Mutants of a minibinder against an actinomycete phage tail tube protein

The binder covers a patch of strands and adjoining loops on a phage tail tube protein from Actinomycetes. This surface includes the target's N-terminal stretch and mixes aliphatic, aromatic and polar side chains.

Target sequence: MLRNIPVLLEGYKLQVSEEPTMKTRQDEHGNEVVATDYHGATQYVVSLFAKPLDENGKARGKGEEIKVTLETEPEEIEDGTRVELINPRVSHWQNDFGNGTTSGLSWKATGIKPVR

The minibinder has 66 residues and faces the patch with two helices, a strand and a loop.

Starting sequence: DNEGKVITIQNLYDFMEEFLDAMEKGEVDSLTRTAKSGKVVTFTREQAEEVRSFKKHLEKFMGRNQ

The two are predicted to dock like this:
């Protein structure tokens, strides 16, 4: 499994599309619970639009919304704020089912900060 | 300092292409890159389908997915 590959998002504009909130998960009973790391610290998630930039610094295309798990509690960041990720990492996940395969990317970062 | 490579989305994609091409030609069974953080990224023949899937998702993220 290909996990936590450190990446620069150089050449991408990142903009908050949903403010950071506590991350939740389903337990083995289907209940929604607050997700914590291996130390018991609350995990947070932020939604960002990630748009690739062309050579002139202009956004190219419509972009992709991604959800990023934050390892530290973020400061208050408003919707629409342009941001940078601290120590971003990307993982690939894949699940094989009887009739097919689902897969995707998972994003983590140490933190998030506004672009001044 | 000599920055170890901090891997951009583009050069991660290029690394995956390099690995898959060399593996399919029988030149390698694995390929390794060390990131600036010291994190070692290794792709192996056993992971080839995962690497192809990962590359496809990166293409979409990069705005190239057809």
């Amino acid at each position: 499994m290909l996990r936590n590959i450190p990446v620069l998002l150089e050449g991408y504009k990142l903009q908050v599309s949903e403010e950071p909130t506590m991350k939740t998960r389903q337990d083995e009973h289907g209940n929604e619970v607050v997700a914590t790391d291996y130390h018991g610290a609350t995990q947070y998630v932020v939604s960002l639009f990630a748009k690739p930039l062309d050579e002139n610094g202009k956004a190219r295309g419509k972009g992709e919304e991604i959800k990023v798990t934050l390892e530290t509690e973020p400061e208050e960041i408003e919707d629409g704020t342009r941001v940078e990720l601290i120590n971003p990492r990307v993982s690939h996940w894949q699940n094989d089912f009887g009739n097919g395969t689902t897969s995707g990317l998972s994003w983590k970062a140490t933190g998030i900060k506004p672009v001044r | 300092d000599n920055e170890g490579k901090v891997i951009t989305i583009q050069n991660l994609y290029d690394f995956m292409e390099e690995f898959l091409d060399a593996m399919e030609k029988g030149e390698v069974d694995s390929l390794t890159r060390t990131a600036k953080s010291g994190k070692v990224v290794t792709f192996t023949r056993e992971q080839a389908e995962e690497v192809r899937s990962f590359k496809k998702h990166l293409e979409k993220f990069m705005g190239r997915n057809q």

All structures here are computer models, and every effect on binding is predicted from them, not measured. Each mutant is made from and compared with the baseline, meaning the best design so far. Mutations always refer to the binder.

Versus the baseline, the F54K mutant is probably a far weaker binder. F54, on helix 2, rests against target L2, I5, V90, H92 and L105, and with lysine there the binder cannot be placed reliably. The likely cause is that a charged, flexible chain replaces a broad ring in a mostly nonpolar site, where burying a charge is costly.

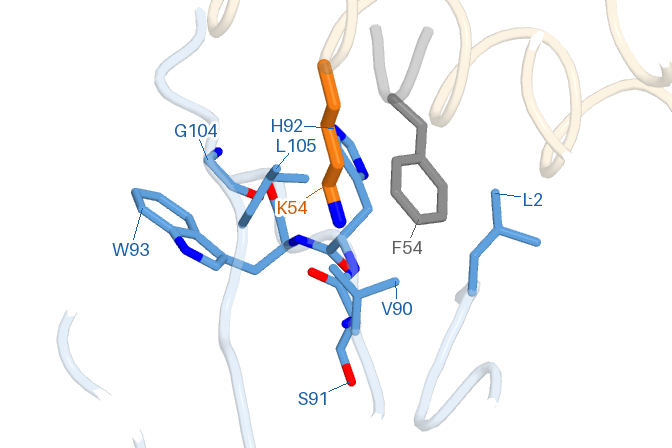
F54K beside target L2, V90, H92 and L105, with the old side chain in gray, the new one in orange and target residues in blue. In every panel, a dashed line is a polar contact in that particular model; the text goes by what most predictions agree on, which may be fewer bonds.

Mutant I9W is predicted to be strongly affinity-lowering. On helix 1, I9 fits among target V7, L9, Y12 and W107, whereas the tryptophan version has no dependable binding mode. Both side chains are hydrophobic, so the trouble is presumably size and shape, with the indole too bulky for this space.

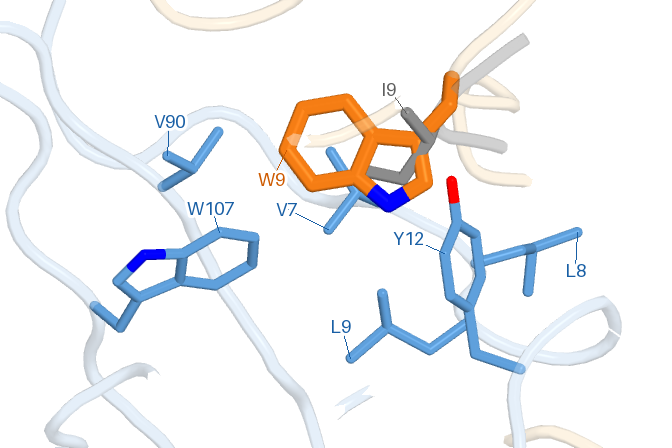
I9W among target V7, L9, Y12 and W107.

R52K leaves the computed affinity about where it is. Neither arginine nor lysine at this helix 2 position keeps a steady contact with the target, and the positive charge is conserved. Nearby, binder E50 picks up packing against target L2 and H92 and a hydrogen bond to H92, with no evident benefit. The mutation is not kept.

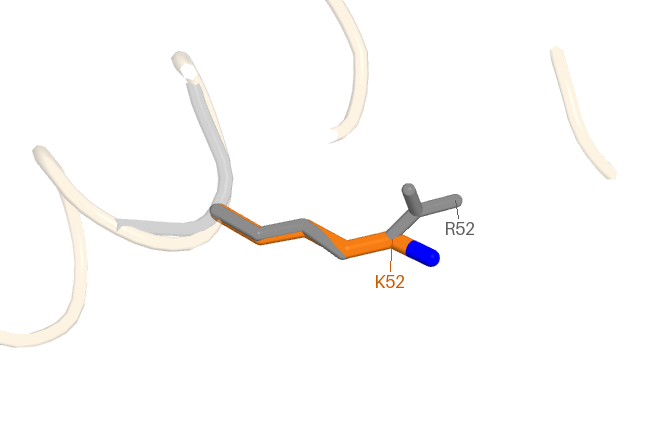
R52K, with no target residue near enough to draw.

Against the target, the T8Y mutant is expected to perform worse than the baseline. T8 lies in the loop before helix 1 and leans on target L8, as does the tyrosine. Binder E50 also gains packing against target L2 and H92. The contacts do not explain the decline, and threonine stays.

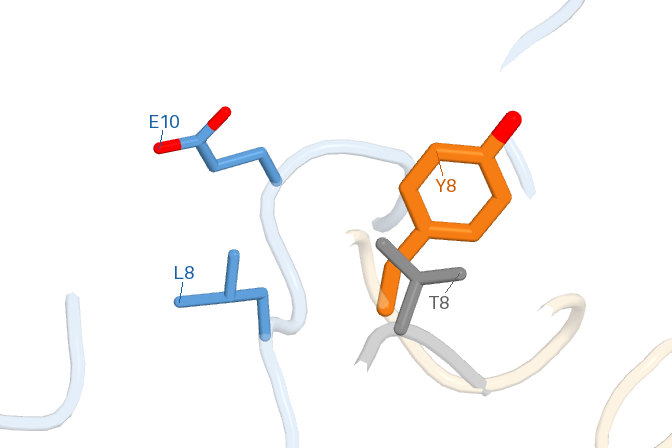
T8Y next to target L8 and E10.

With F43I, the binder's modelled hold on the target loosens. This strand 2 position touches target L2 with either side chain, but binder K39 loses its packing against target P6. The smaller, beta-branched isoleucine may cover L2 less fully or alter how the strand lies.

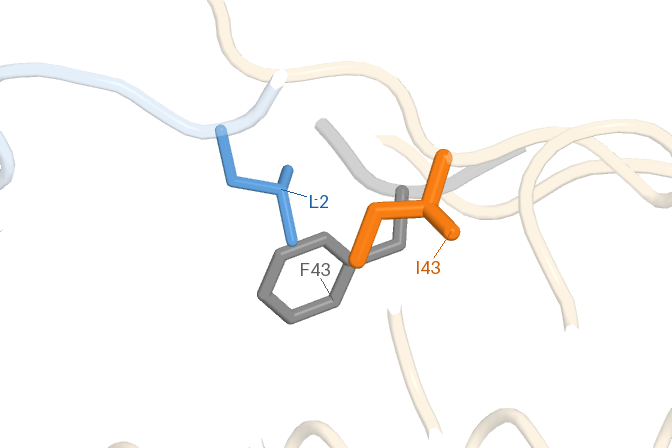
F43I beside target L2.

Compared with the baseline, F61H is predicted to bind much more weakly. F61, late in helix 2, sits among target L9, Y12, A50, I66 and W107, and the mutant yields no trustworthy complex. Histidine keeps a ring, but a smaller and more polar one, which probably suits this hydrophobic pocket poorly.

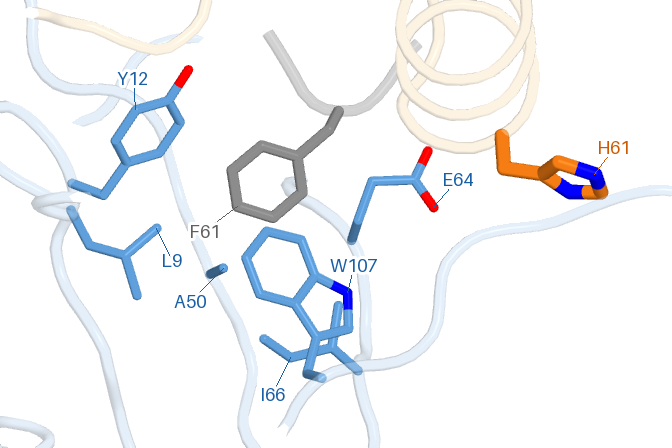
F61H among target L9, Y12, A50, I66 and W107.

The K39Y mutation is computed to be affinity-enhancing. K39, on strand 2, lies against target P6, while tyrosine keeps that contact and also reaches target I5. Aromatic rings stack well on proline, and the broader, uncharged side chain plausibly covers this nonpolar stretch better. The mutant becomes the baseline.

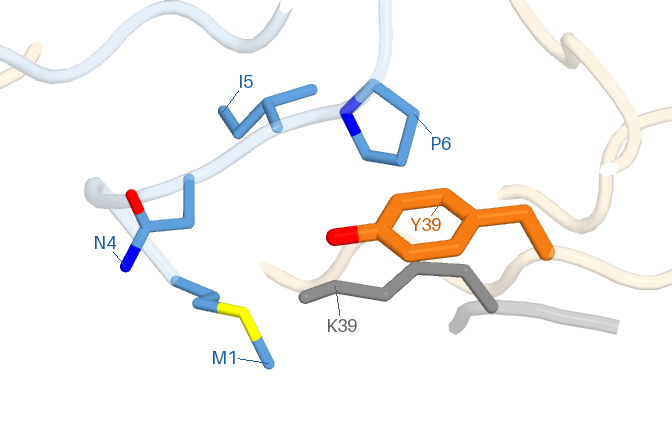
K39Y near target M1, N4, I5 and P6.

Q10E improves the predicted affinity. Q10, on helix 1, has no lasting contact with the target, but glutamate both hydrogen-bonds to target Y12 and packs against it. A carboxylate is a good acceptor for a tyrosine hydroxyl, so the gain may come from a polar link at the rim of the hydrophobic patch. Q10E joins K39Y in the baseline.

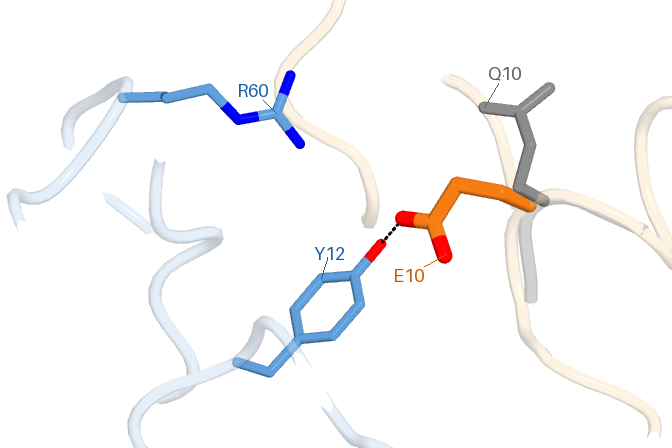
Q10E with target Y12 and R60.

With M62V, the binder's grip is expected to slacken. M62, at the end of helix 2, only grazes target Y12, P52 and R60, and valine grazes just Y12. The larger changes are nearby. Binder F61 gains a backbone hydrogen bond to target Y12 and packing against E64, but loses target L9 and A50, while binder I9 loses target V7. Valine, a poorer helix former, may unsettle the hydrophobic packing of its neighbors. Methionine is retained.

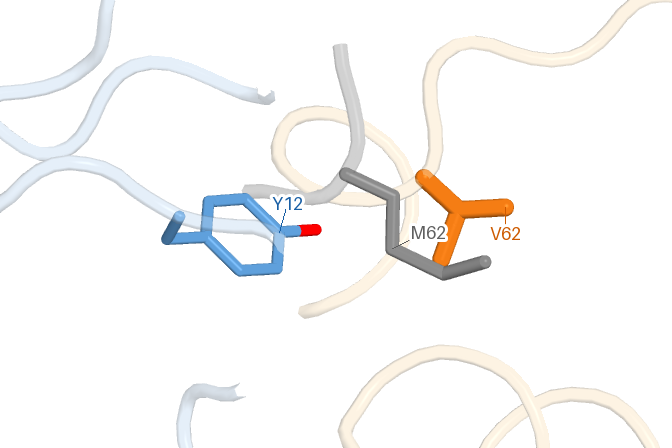
M62V beside target Y12.

Versus the baseline, V6I/E50Y/K60N/F61W is predicted to be much the weaker binder. In the baseline, loop residue V6 touches target L8. On helix 2, E50 meets target L2 and H92, K60 meets target E64, and F61 fills its pocket. The mutant has no reliable placement. Tryptophan crowding that pocket is a reasonable guess, but the four mutations cannot be separated.

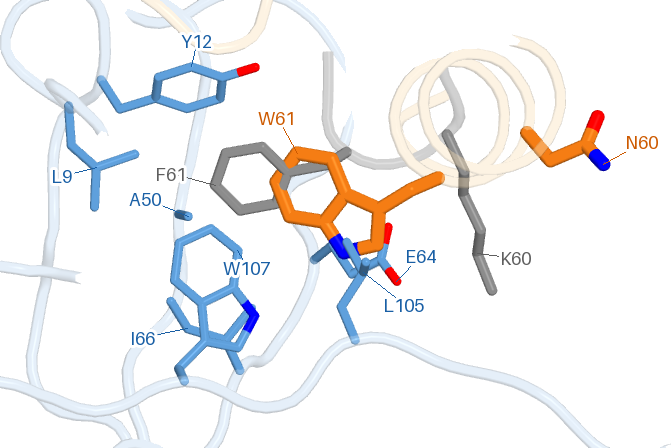
F61W and K60N with target L9, Y12, E64, I66 and W107.

Mutant F54E comes out as sharply affinity-lowering in the prediction. The ring that lies on target L2, I5, V90, H92 and L105 gives way to a carboxylate, and no convincing complex results. Since lysine fares similarly, the site appears to need nonpolar bulk and to tolerate neither charge.

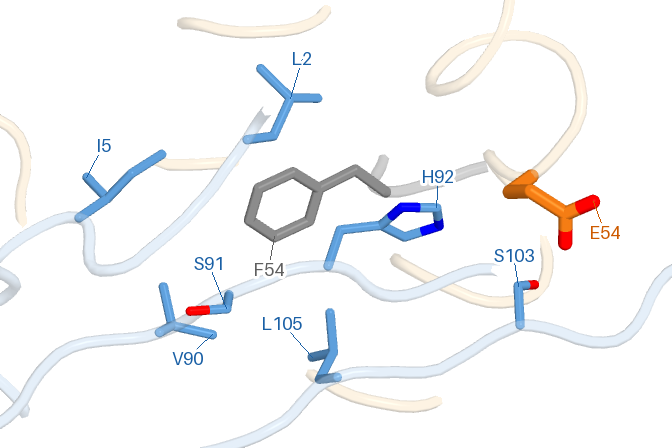
F54E among target L2, I5, V90, H92 and L105.

Y13H/M23Y/E24D/E49P raises the computed affinity. The first three positions are on helix 1 and the fourth is on helix 2, and none holds a steady target contact before or after. The gains appear in the binder's early loop: V6 packs against target P6, I7 forms a backbone-to-backbone hydrogen bond with that proline, and T8 regains its starting contact with target L8. A small adjustment of the fold may seat the loop better, though no single mutation can be credited. All four are carried forward.

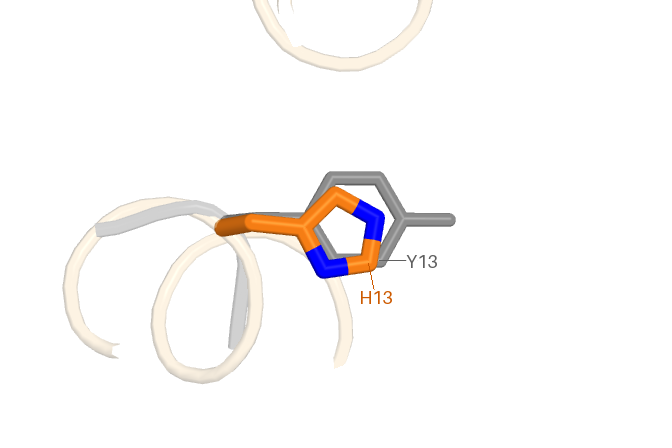
Y13H, with no target residue close enough to show.

Against the target, I9Y/S53H/M62L/G63M is predicted to do far worse than the baseline. The binder shifts, and residue 9 trades its packing among target V7, L9, Y12 and W107 for a hydrogen bond to the backbone of target P6. On helix 2, S53 hydrogen-bonds to target H92 and S103, whereas histidine merely brushes H92 and Q94. Residue 62 moves its backbone hydrogen bond from target R60 to Y12, which it also packs against, and loop residue 63 loses its faint touch on target P52 and R60.

Binder L12, A35 and V41 find new packing on target V7, P6 and I5, respectively, but binder V6 leaves target P6 and L8, and binder I7 loses its bond to P6. An oversized ring at position 9 would agree with I9W, although the other mutations may share the blame.

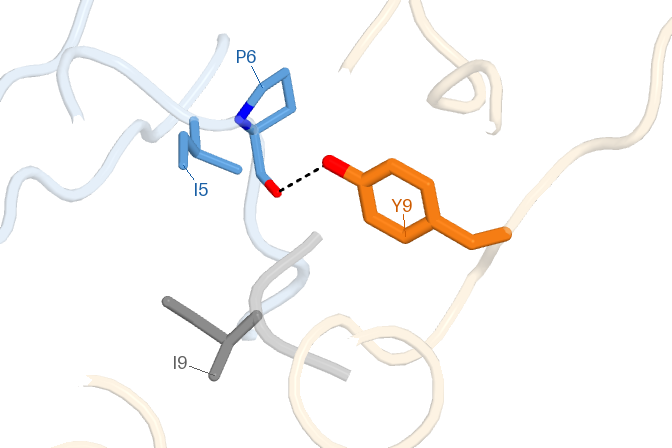
I9Y near target I5 and P6.

With Y39R/F43I/F54I/F61S, the modelled hold loosens greatly. Four aromatic side chains go at once: Y39 from target I5 and P6, F43 from target L2, and F54 and F61 from their hydrophobic sites under helix 2. No dependable bound arrangement remains. F43I is already unfavorable alone, and the wider loss of nonpolar surface probably adds to the damage.

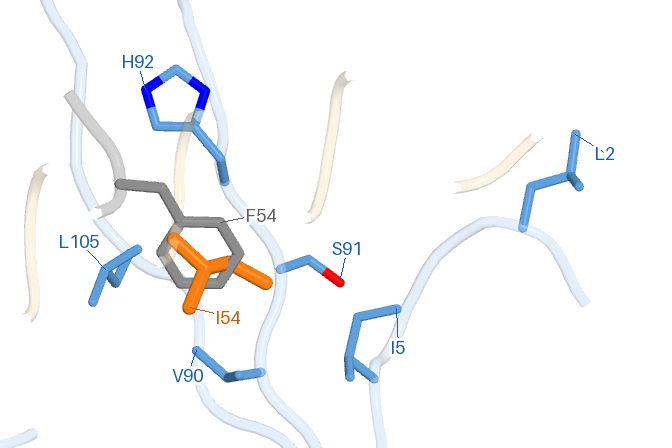
F54I among target L2, I5, V90, H92 and L105.

Relative to the baseline, I7M/L12S/L58K/M62L is expected to bind far more weakly. In the baseline, the I7 backbone pairs with target P6 and L8, and L12 on helix 1 rests on target I5. L58 on helix 2 skims target L105, and the M62 backbone bonds to target R60. The mutant cannot be positioned with confidence. Replacing two leucines with polar residues could weaken both the interface and the binder's own packing, but no mutation is isolated here.

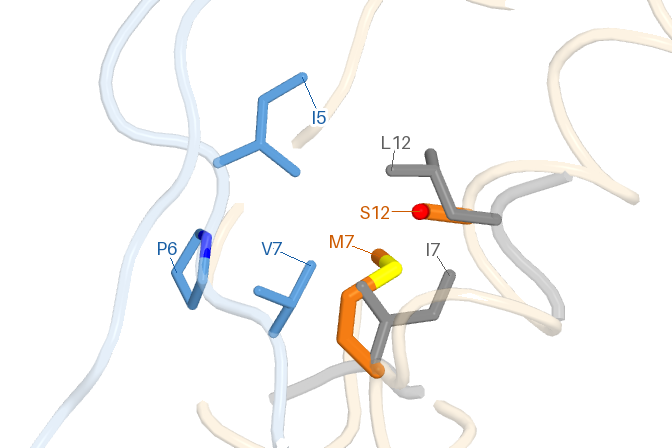
I7M and L12S beside target I5, P6 and V7.

Mutant I9A/E50R/L58V/F61L is predicted to be affinity-lowering. Of the former partners of position 9, alanine keeps only target Y12. Leucine at 61 keeps target Y12 and W107 but loses L9, A50, I66 and a backbone hydrogen bond to E64. Arginine at 50 preserves the contacts with target L2 and H92 and adds a bond to the H92 backbone, while residue 58 still only skims target L105. Binder I7 gains packing on target V7, but the loop contacts that arrived with Y13H/M23Y/E24D/E49P disappear. The smaller side chains at 9 and 61 probably underfill their sites, though individual effects are unresolved. The baseline stands.

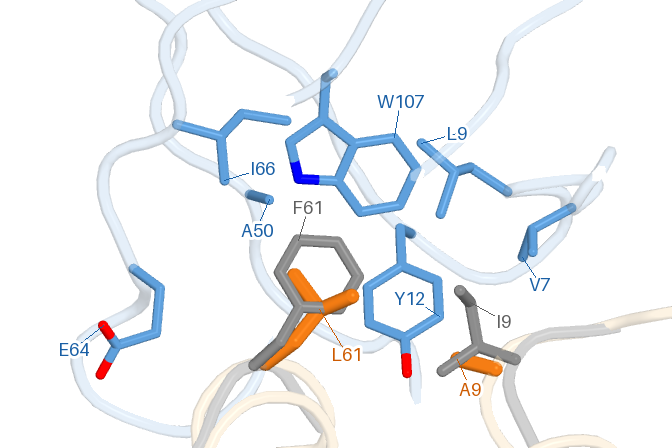
F61L and I9A with target V7, L9, Y12, A50, I66 and W107.

The best design overall carries Q10E/Y13H/M23Y/E24D/K39Y/E49P. Its complex is modelled with confidence, and it is predicted to bind far better than the start.

Final sequence: DNEGKVITIENLHDFMEEFLDAYDKGEVDSLTRTAKSGYVVTFTREQAPEVRSFKKHLEKFMGRNQ

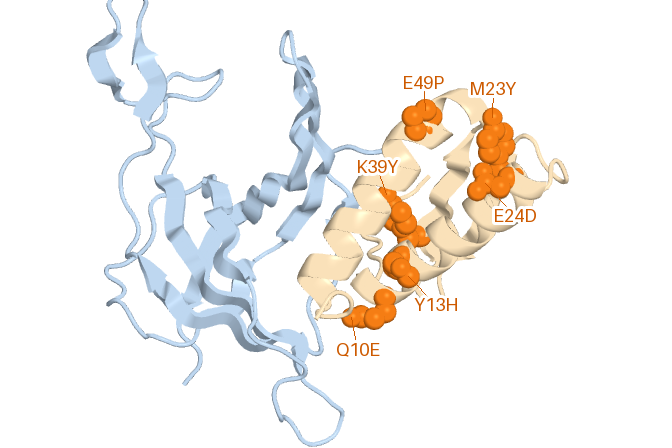
The whole final complex, with the target in pale blue, the binder in pale orange and side chains that differ from the start as orange spheres.

For this target, the predictions favor a hydrophobic center with closely fitted side chains. On the binder, that means phenylalanine at 54 against target L2, I5, V90, H92 and L105, phenylalanine at 61 against target L9, Y12, A50, I66 and W107, and a medium-sized aliphatic residue such as isoleucine at 9. On strand 2, the aromatic Y39 and F43 are preferred over the alternatives tried for covering the target's N-terminal stretch.

Around this center, the favored design pairs the backbone of binder I7 with target P6 and L8, offers binder E10 to target Y12, and hydrogen-bonds to the target's H92 and S103 region through binder E50, S53 and H57. Positions away from the interface can also help, apparently indirectly.

The predictions argue against a charge at 54, a polar ring at 61, a bulky aromatic at 9, tyrosine at 8 and valine at 62. They also disfavor shrinking several hydrophobic contact residues together, and the new hydrogen bonds seen in these mutants do not appear to make up for lost central packing.